Biochemist: The target is a putative lumazine-binding protein from Reichenbachiellaceae.

Target sequence: MKKLLLFILICTVPAISSAQSDEKETIMKVINQVFEAMRTRDSTLLKQCFTEAPNTFTAFINQEGESKLSIGDFSRFVNAVGQPKEQVWNEPIWNEKVEIDGNLASVWVDYAFYVDDQFSHCGVDAFHLIKRDDGWKIFHLVDTRRKTGCEVPDEFKP

Starting minibinder: EELRLKDDKDGRVIVILREPGFYSEFVVKRNENGELVPEYSSSPEAMAIVAEYKDELEEFMKR

Structural biologist: Every structure and effect here is a computed prediction, with nothing measured in a lab.

Biochemist: What does the mutant D8P/R12Q/A48K do?

Structural biologist: The binder's Asp8 hydrogen-bonds to target Gln63, which its Arg12 grazes, while its Ala48 brushes target Arg76 and Ala80. This combination is expected to reduce affinity, so the starting design remains our template. No reliable complex emerges, though proline may disrupt the first strand.

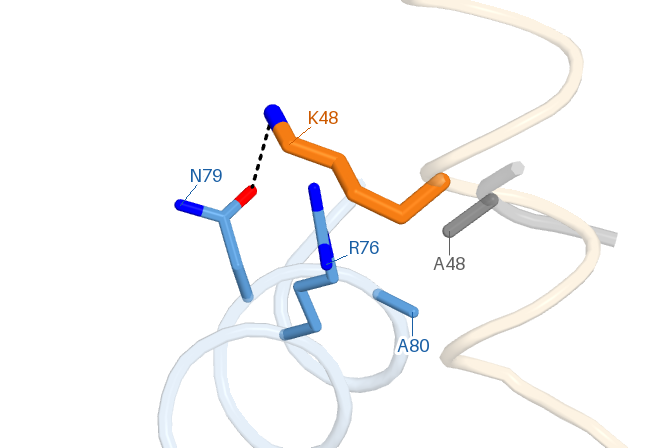
A48K beside target Arg76, Asn79 and Ala80, with the old side chain gray, the new one orange and target residues blue. These views use one predicted model apiece and draw its polar contacts as dashes; some don't hold up in repeat predictions, and the text doesn't count them.

Biochemist: And S41D/S42Q?

Structural biologist: In the binder's loop, Ser41 makes a backbone hydrogen bond with target Arg145, and Ser42 hydrogen-bonds to target Ser120. The pair is expected to enhance affinity and joins the template. Asp41 forms a salt bridge with Arg145, while Gln42 rests against Ser120 with a backbone hydrogen bond. Charge pairing plausibly helps, but neither substitution is isolated.

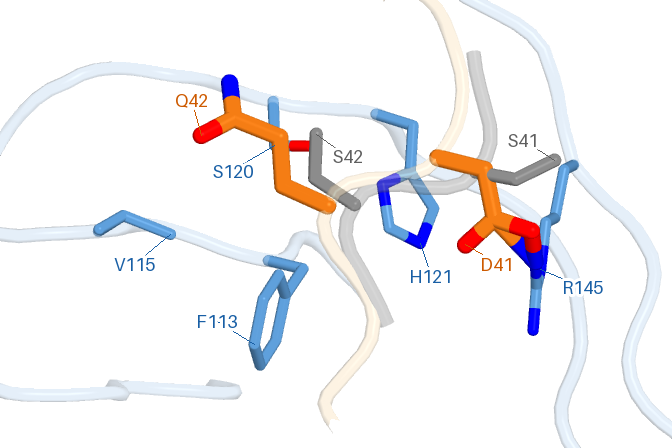
S41D/S42Q with target Ser120, His121 and Arg145.

Biochemist: What about E39D/Q42N/S43T, in the same loop?

Structural biologist: Glu39 and Gln42 make backbone hydrogen bonds with target Lys147 and Ser120, respectively, and Ser43 skims target Phe113, His121 and Arg145. Predicted affinity is essentially unchanged, so the template stays. Asp39 gains a salt bridge to Lys147, Asn42 loses the Ser120 bond, and Thr43 remains peripheral. Gain and loss may cancel.

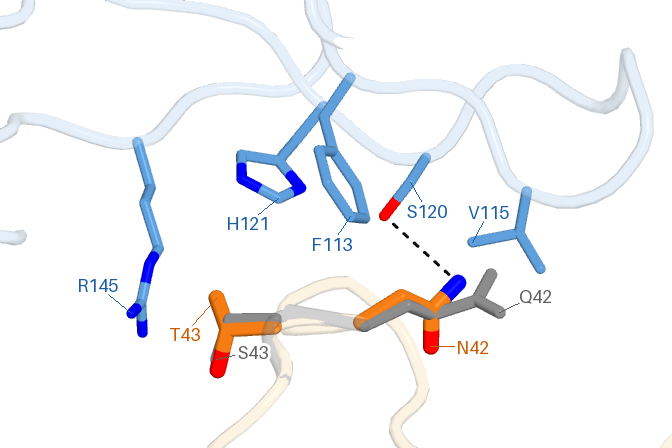
Q42N/S43T with target Phe113, Ser120, His121 and Arg145.

Biochemist: How does E19Y/E25T/E39Q fare?

Structural biologist: Glu19 pairs with target Arg76, close to the like-charged target Asp73. Glu25, on the third strand, touches target Phe60, hydrogen-bonds to Asn62 and pairs with Lys68. Glu39 has its backbone bond to target Lys147. Affinity is expected to fall sharply. There is no dependable pose, but removing two salt-bridging acids is a plausible cause.

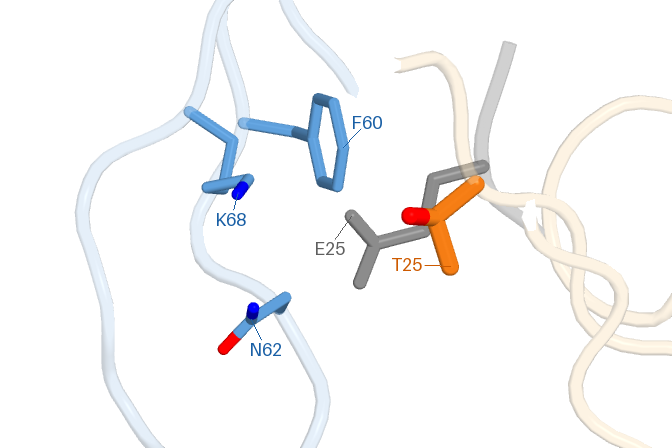
E25T overlaid on the template's pose, with target Phe60, Asn62 and Lys68.

Biochemist: And E19Y/V27F?

Structural biologist: This replaces Glu19, a partner of target Arg76, and Val27, which lies against target Gln63. It is expected to reduce affinity. The binder's placement becomes uncertain, so lost charge and added bulk both remain possible explanations.

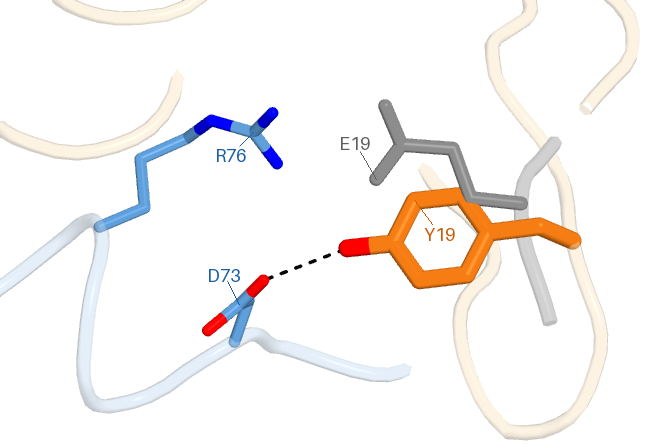
E19Y with target Asp73 and Arg76.

Biochemist: What happens with L17F/Y40K/E52D?

Structural biologist: Leu17 grazes target Arg76, the helix's Glu52 forms a salt bridge with it, and Tyr40 contacts target Lys147 and hydrogen-bonds to Gln63. A large reduction in affinity is expected, with no trustworthy pose. Lys40 might repel Lys147, and the shorter Asp52 might reach Arg76 less comfortably.

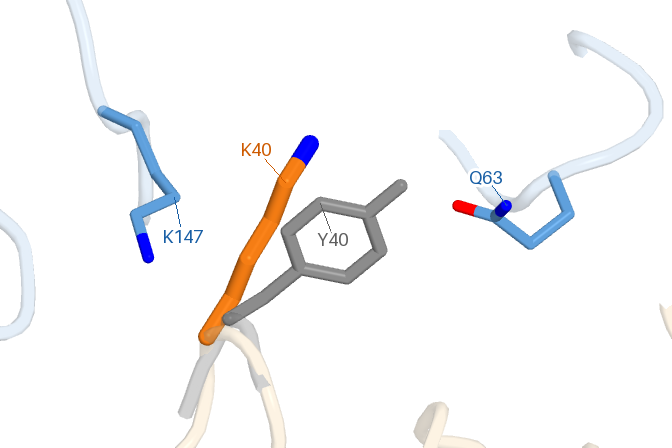
Y40K overlaid on the template's pose, with target Gln63 and Lys147.

Biochemist: How about Y23K/E25R/Q42L?

Structural biologist: Tyr23 pairs backbone to backbone with target Ile71, lies against it and hydrogen-bonds to target Lys68. Glu25 also engages Lys68, and Gln42 bonds to target Ser120. These substitutions are expected to reduce affinity greatly. The new contacts are unresolved, but two positive side chains near Lys68 would probably repel it.

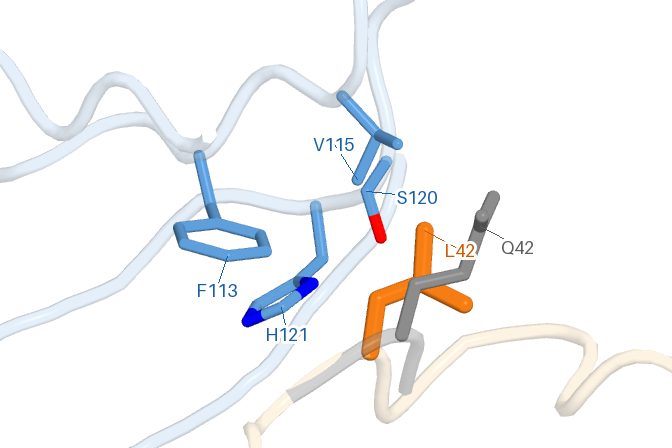
Q42L overlaid on the template's pose, with target Phe113, Val115, Ser120 and His121.

Biochemist: What does F22T do?

Structural biologist: Phe22, on the binder's third strand, lies across target Gly72, Asp73 and Arg76. Threonine is expected to enhance affinity greatly, and this becomes the template. Thr22 keeps only Asp73, while the binder's helix gains packing, Glu45 against Asp73 and Ala48 against Arg76. A smaller residue that favors strands may let the helix settle closer.

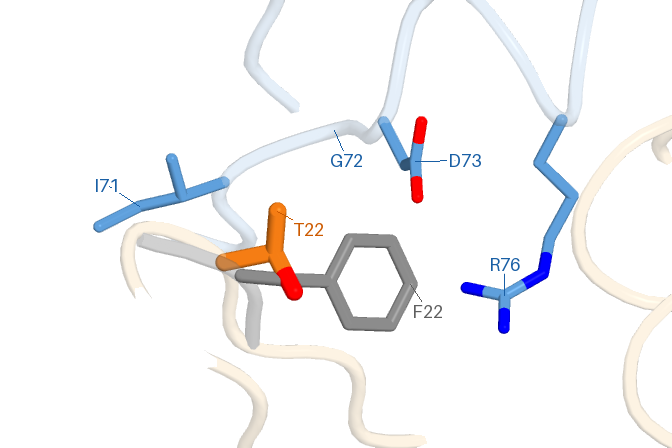
F22T with target Ile71, Gly72, Asp73 and Arg76.

Biochemist: And E19L/Y23F/Q42K?

Structural biologist: Glu19 pairs with target Arg76, Tyr23 rests on target Lys68 and Ile71, and Gln42 bonds to target Ser120. Expected affinity drops steeply. Leu19 loses the salt bridge and Phe23 the Lys68 contact, although the backbone bonds survive and Glu25 adds one to target Ser70. Those losses, or extra positive charge near a basic surface, could be responsible.

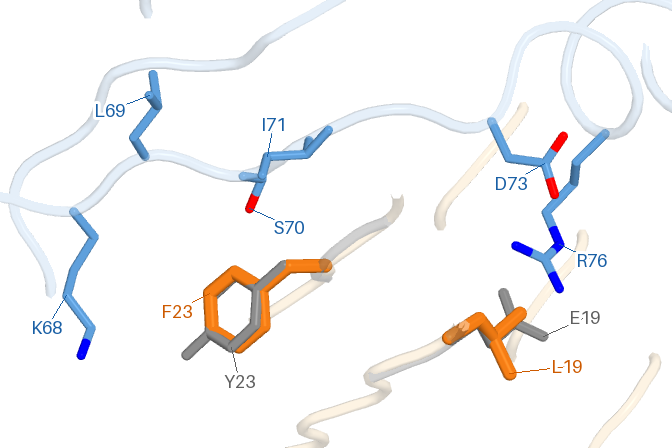
E19L/Y23F with target Lys68, Ile71, Asp73 and Arg76.

Biochemist: What comes of T22W/S24H/E39Q?

Structural biologist: Thr22 sits against target Asp73, while Ser24 and Glu39 only brush target Ser70 and Lys147. The mutant is expected to reduce affinity substantially. Trp22 still meets Asp73, and His24 touches target Gly72 and hydrogen-bonds to Arg76, but binder Asp8 loses its bond to target Gln63. The contacts don't readily explain this; renewed bulk on the strand may be unfavorable.

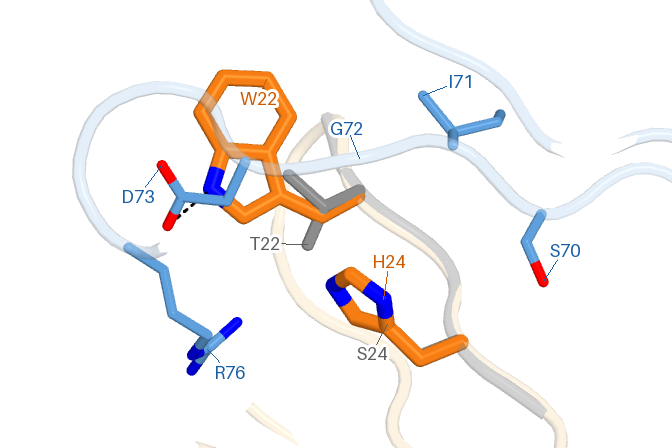
T22W/S24H with target Ser70, Gly72, Asp73 and Arg76.

Biochemist: What about Y40D/E45R/E52R?

Structural biologist: Tyr40 leans on target Lys147. Glu45 and Glu52 both form salt bridges with target Arg76, and Glu45 also bonds to the backbone of target Asp73. Much weaker affinity is expected, and the binder has no settled placement. Surrounding Arg76 with arginines probably turns attraction into repulsion.

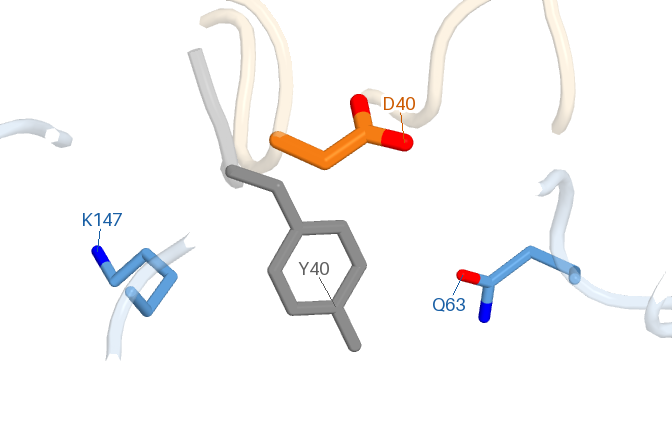
Y40D overlaid on the template's pose, with target Gln63 and Lys147.

Biochemist: And S24N/D41E/I49G?

Structural biologist: Ser24 skims target Ser70, Asp41 pairs with target Arg145, and Ile49 presses against target Arg76. This set is expected to reduce affinity markedly, leaving no reliable pose. Glycine could weaken both packing and the helix, and the longer Glu41 may fit poorly.

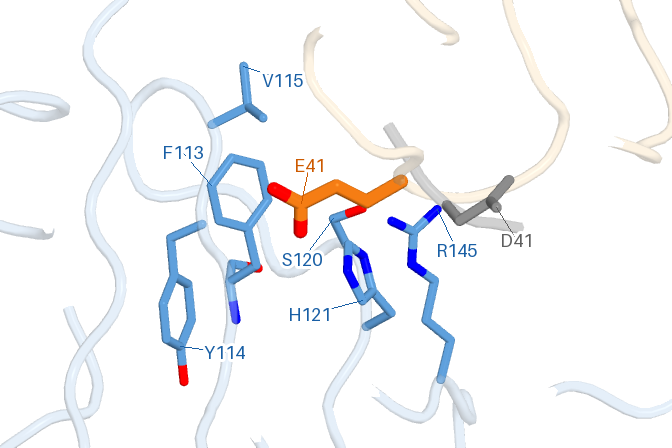
D41E overlaid on the template's pose, with target Ser120, His121 and Arg145.

Biochemist: How does L17Q/Y23D/E52F compare?

Structural biologist: Leu17 lightly touches target Arg76, Glu52 pairs with it, and Tyr23 covers target Lys68 and Ile71. A severe loss of affinity is expected. Without a credible complex, I can only suspect the missing aromatic packing and salt bridge.

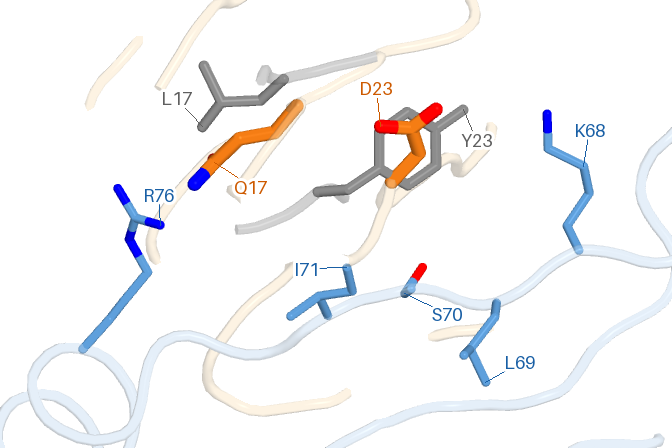
L17Q/Y23D overlaid on the template's pose, with target Lys68, Ile71 and Arg76.

Biochemist: What of A46N/A48Q/E59A, in the helix?

Structural biologist: Ala48 touches target Arg76, whereas Ala46 and Glu59 have no lasting target contact. The mutant is expected to enhance affinity and becomes the template. Gln48 spans target Arg76 and Ala80, Asn46 grazes target Arg145, and Ala59 stays clear. In the loop, Glu39 pairs with target Lys147 and Tyr40 engages target Ser120 and His121. These gains may outweigh the contacts that Asp8 and Val27 lose with target Gln63, and Met47 with target Trp89.

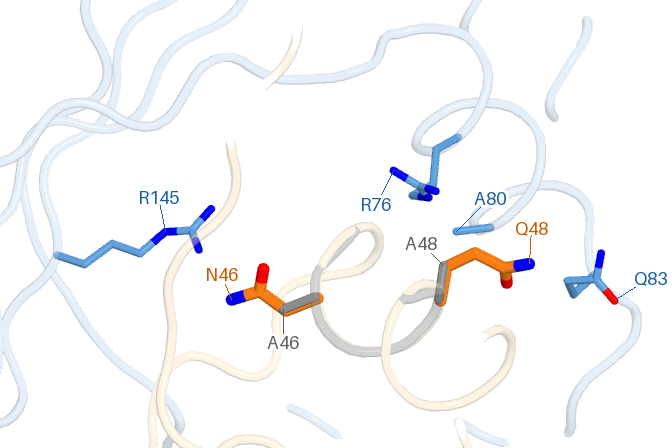
A46N/A48Q with target Arg76, Ala80, Gln83 and Arg145.

Biochemist: What does P44W do?

Structural biologist: Pro44, at the start of the binder's helix, nestles among target Met38, Phe77, Trp89 and Phe113. Tryptophan is expected to reduce affinity greatly. It keeps only Phe77 and Trp89, and the loop's newly gained contacts disappear, although binder Met47 regains Trp89. The pocket probably suits a compact ring.

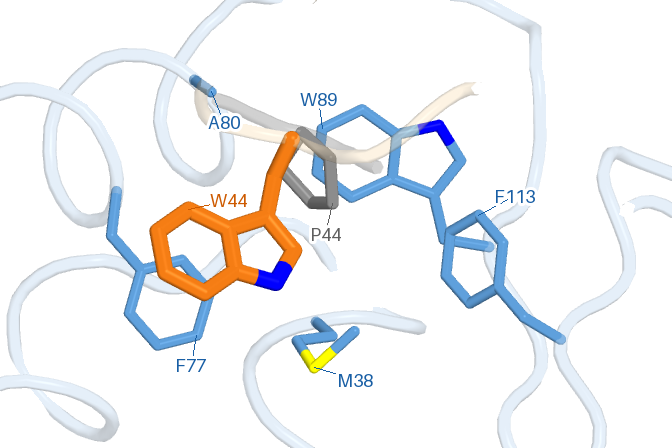
P44W with target Met38, Phe77, Trp89 and Phe113.

Biochemist: And L17Y/D41N/E52D?

Structural biologist: Leu17 brushes target Arg76 and Glu52 pairs with it, while Asp41 touches target His121 and pairs with Arg145. Affinity is expected to be far lower. Tyr17 hydrogen-bonds to Arg76 and Asp52 keeps its salt bridge, but binder Glu19 loses its own. Asn41 hydrogen-bonds to Arg145 without the charge. Weaker charge pairing at both arginines may explain the drop.

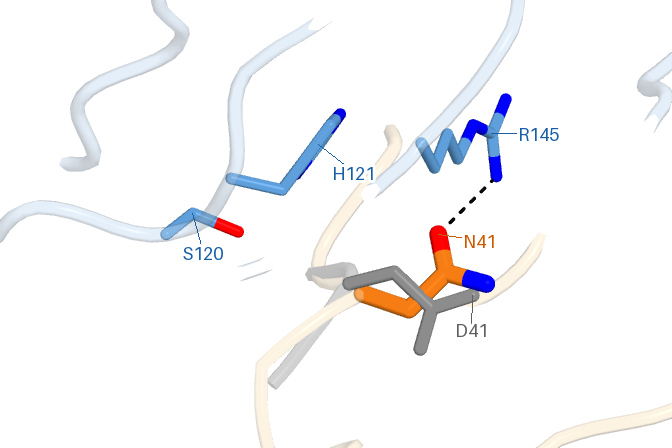
D41N with target Ser120, His121 and Arg145.

Biochemist: How about E19G/L36P/M47L?

Structural biologist: Glu19 pairs with target Arg76 near the acidic Asp73, Leu36 has no stable target contact, and Met47 grazes target Gln87. Together the substitutions are expected to enhance affinity, and all enter the template. Leu47 packs against target Trp89, while Gly19 and Pro36 make no steady contact. Binder Glu1 takes over the Arg76 salt bridge, also near Asp73. The added packing may help, with Glu1 compensating for Glu19.

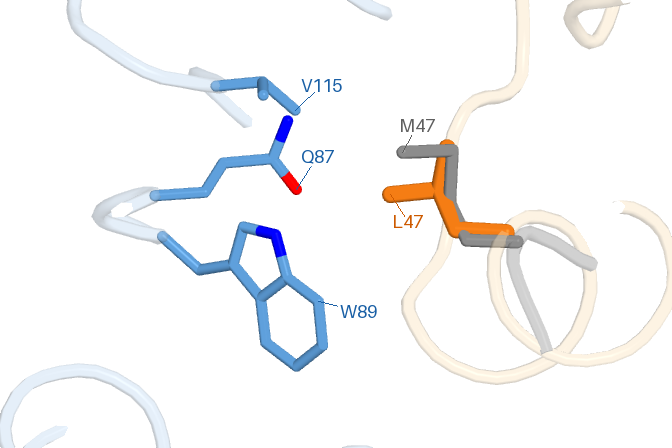
M47L with target Gln87, Trp89 and Val115.

Biochemist: What happens with E25T/Y40H/D41V?

Structural biologist: Glu25 engages target Phe60, Asn62 and Lys68. Tyr40 lies against target His121, Arg145, Arg146 and Lys147, and Asp41 pairs with Arg145. This is expected to reduce affinity sharply. No dependable pose results, plausibly because two salt-bridging acids disappear together.

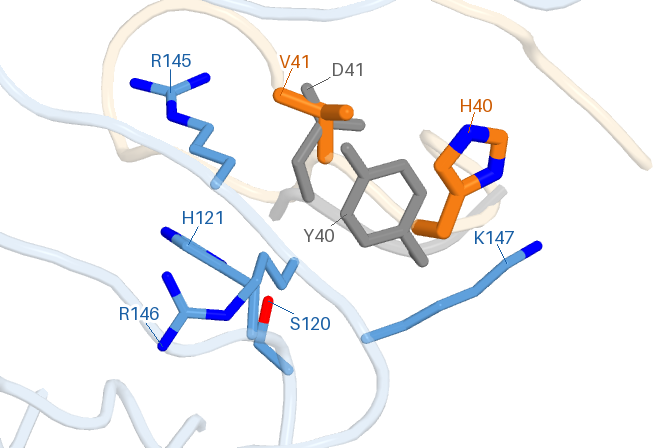
Y40H/D41V overlaid on the template's pose, with target His121, Arg145, Arg146 and Lys147.

Biochemist: And G21I/Y40H?

Structural biologist: Gly21 skims target Ile71, and Tyr40 has that broad packing plus a backbone bond to target Ser120. Reduced affinity is expected. Ile21 remains marginal, and His40 keeps the backbone bond but packs only against target Lys147. The narrower packing is a likely cost, despite a new hydrogen bond from binder Tyr23 to target Lys68.

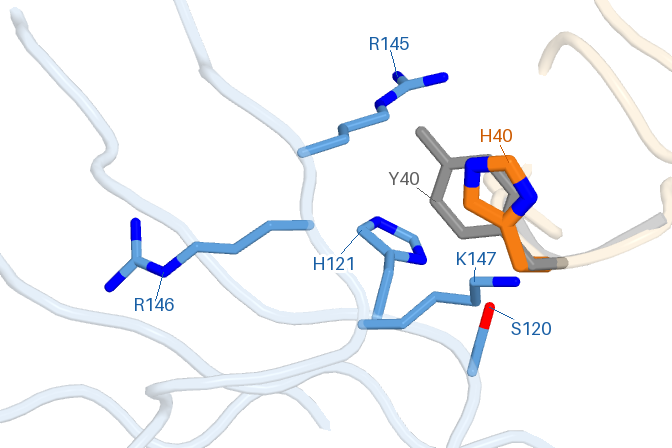
Y40H with target Ser120, His121, Arg145, Arg146 and Lys147.

Biochemist: Which design comes out best overall?

Structural biologist: The template carrying E19G/F22T/L36P/S41D/S42Q/A46N/M47L/A48Q/E59A, whose interface is confidently modelled and whose predicted affinity far exceeds the starting design's.

Final sequence: EELRLKDDKDGRVIVILRGPGTYSEFVVKRNENGEPVPEYDQSPENLQIVAEYKDELEAFMKR

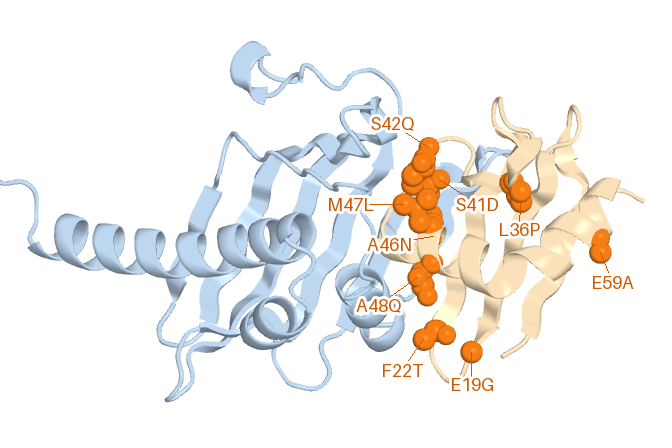
The final complex, with the target pale blue, the binder pale orange and side chains that differ from the start as orange spheres.

Biochemist: So what does this target want from a binder?

Structural biologist: The predictions favor acids facing its basic residues: binder Glu25 at target Lys68, Glu39 at Lys147, Asp41 at Arg145, and Glu1, Glu45 and Glu52 around Arg76. On the binder's third strand they favor a small Thr22 and an aromatic Tyr23, whose backbone pairs with target Ile71. In its loop, Tyr40 supplies broad packing and joins Gln42 in backbone bonds to target Ser120. Its helix puts compact Pro44 in the hydrophobic pocket, Leu47 on target Trp89, and Gln48 and Ile49 against target Arg76.

They disfavor large aromatics at binder positions 22 and 44, the clearest lessons because single substitutions isolate them. More tentatively, since those substitutions come in groups, they disfavor removing the negative charge at 25, 41, 45 or 52, or replacing the tyrosines at 23 and 40.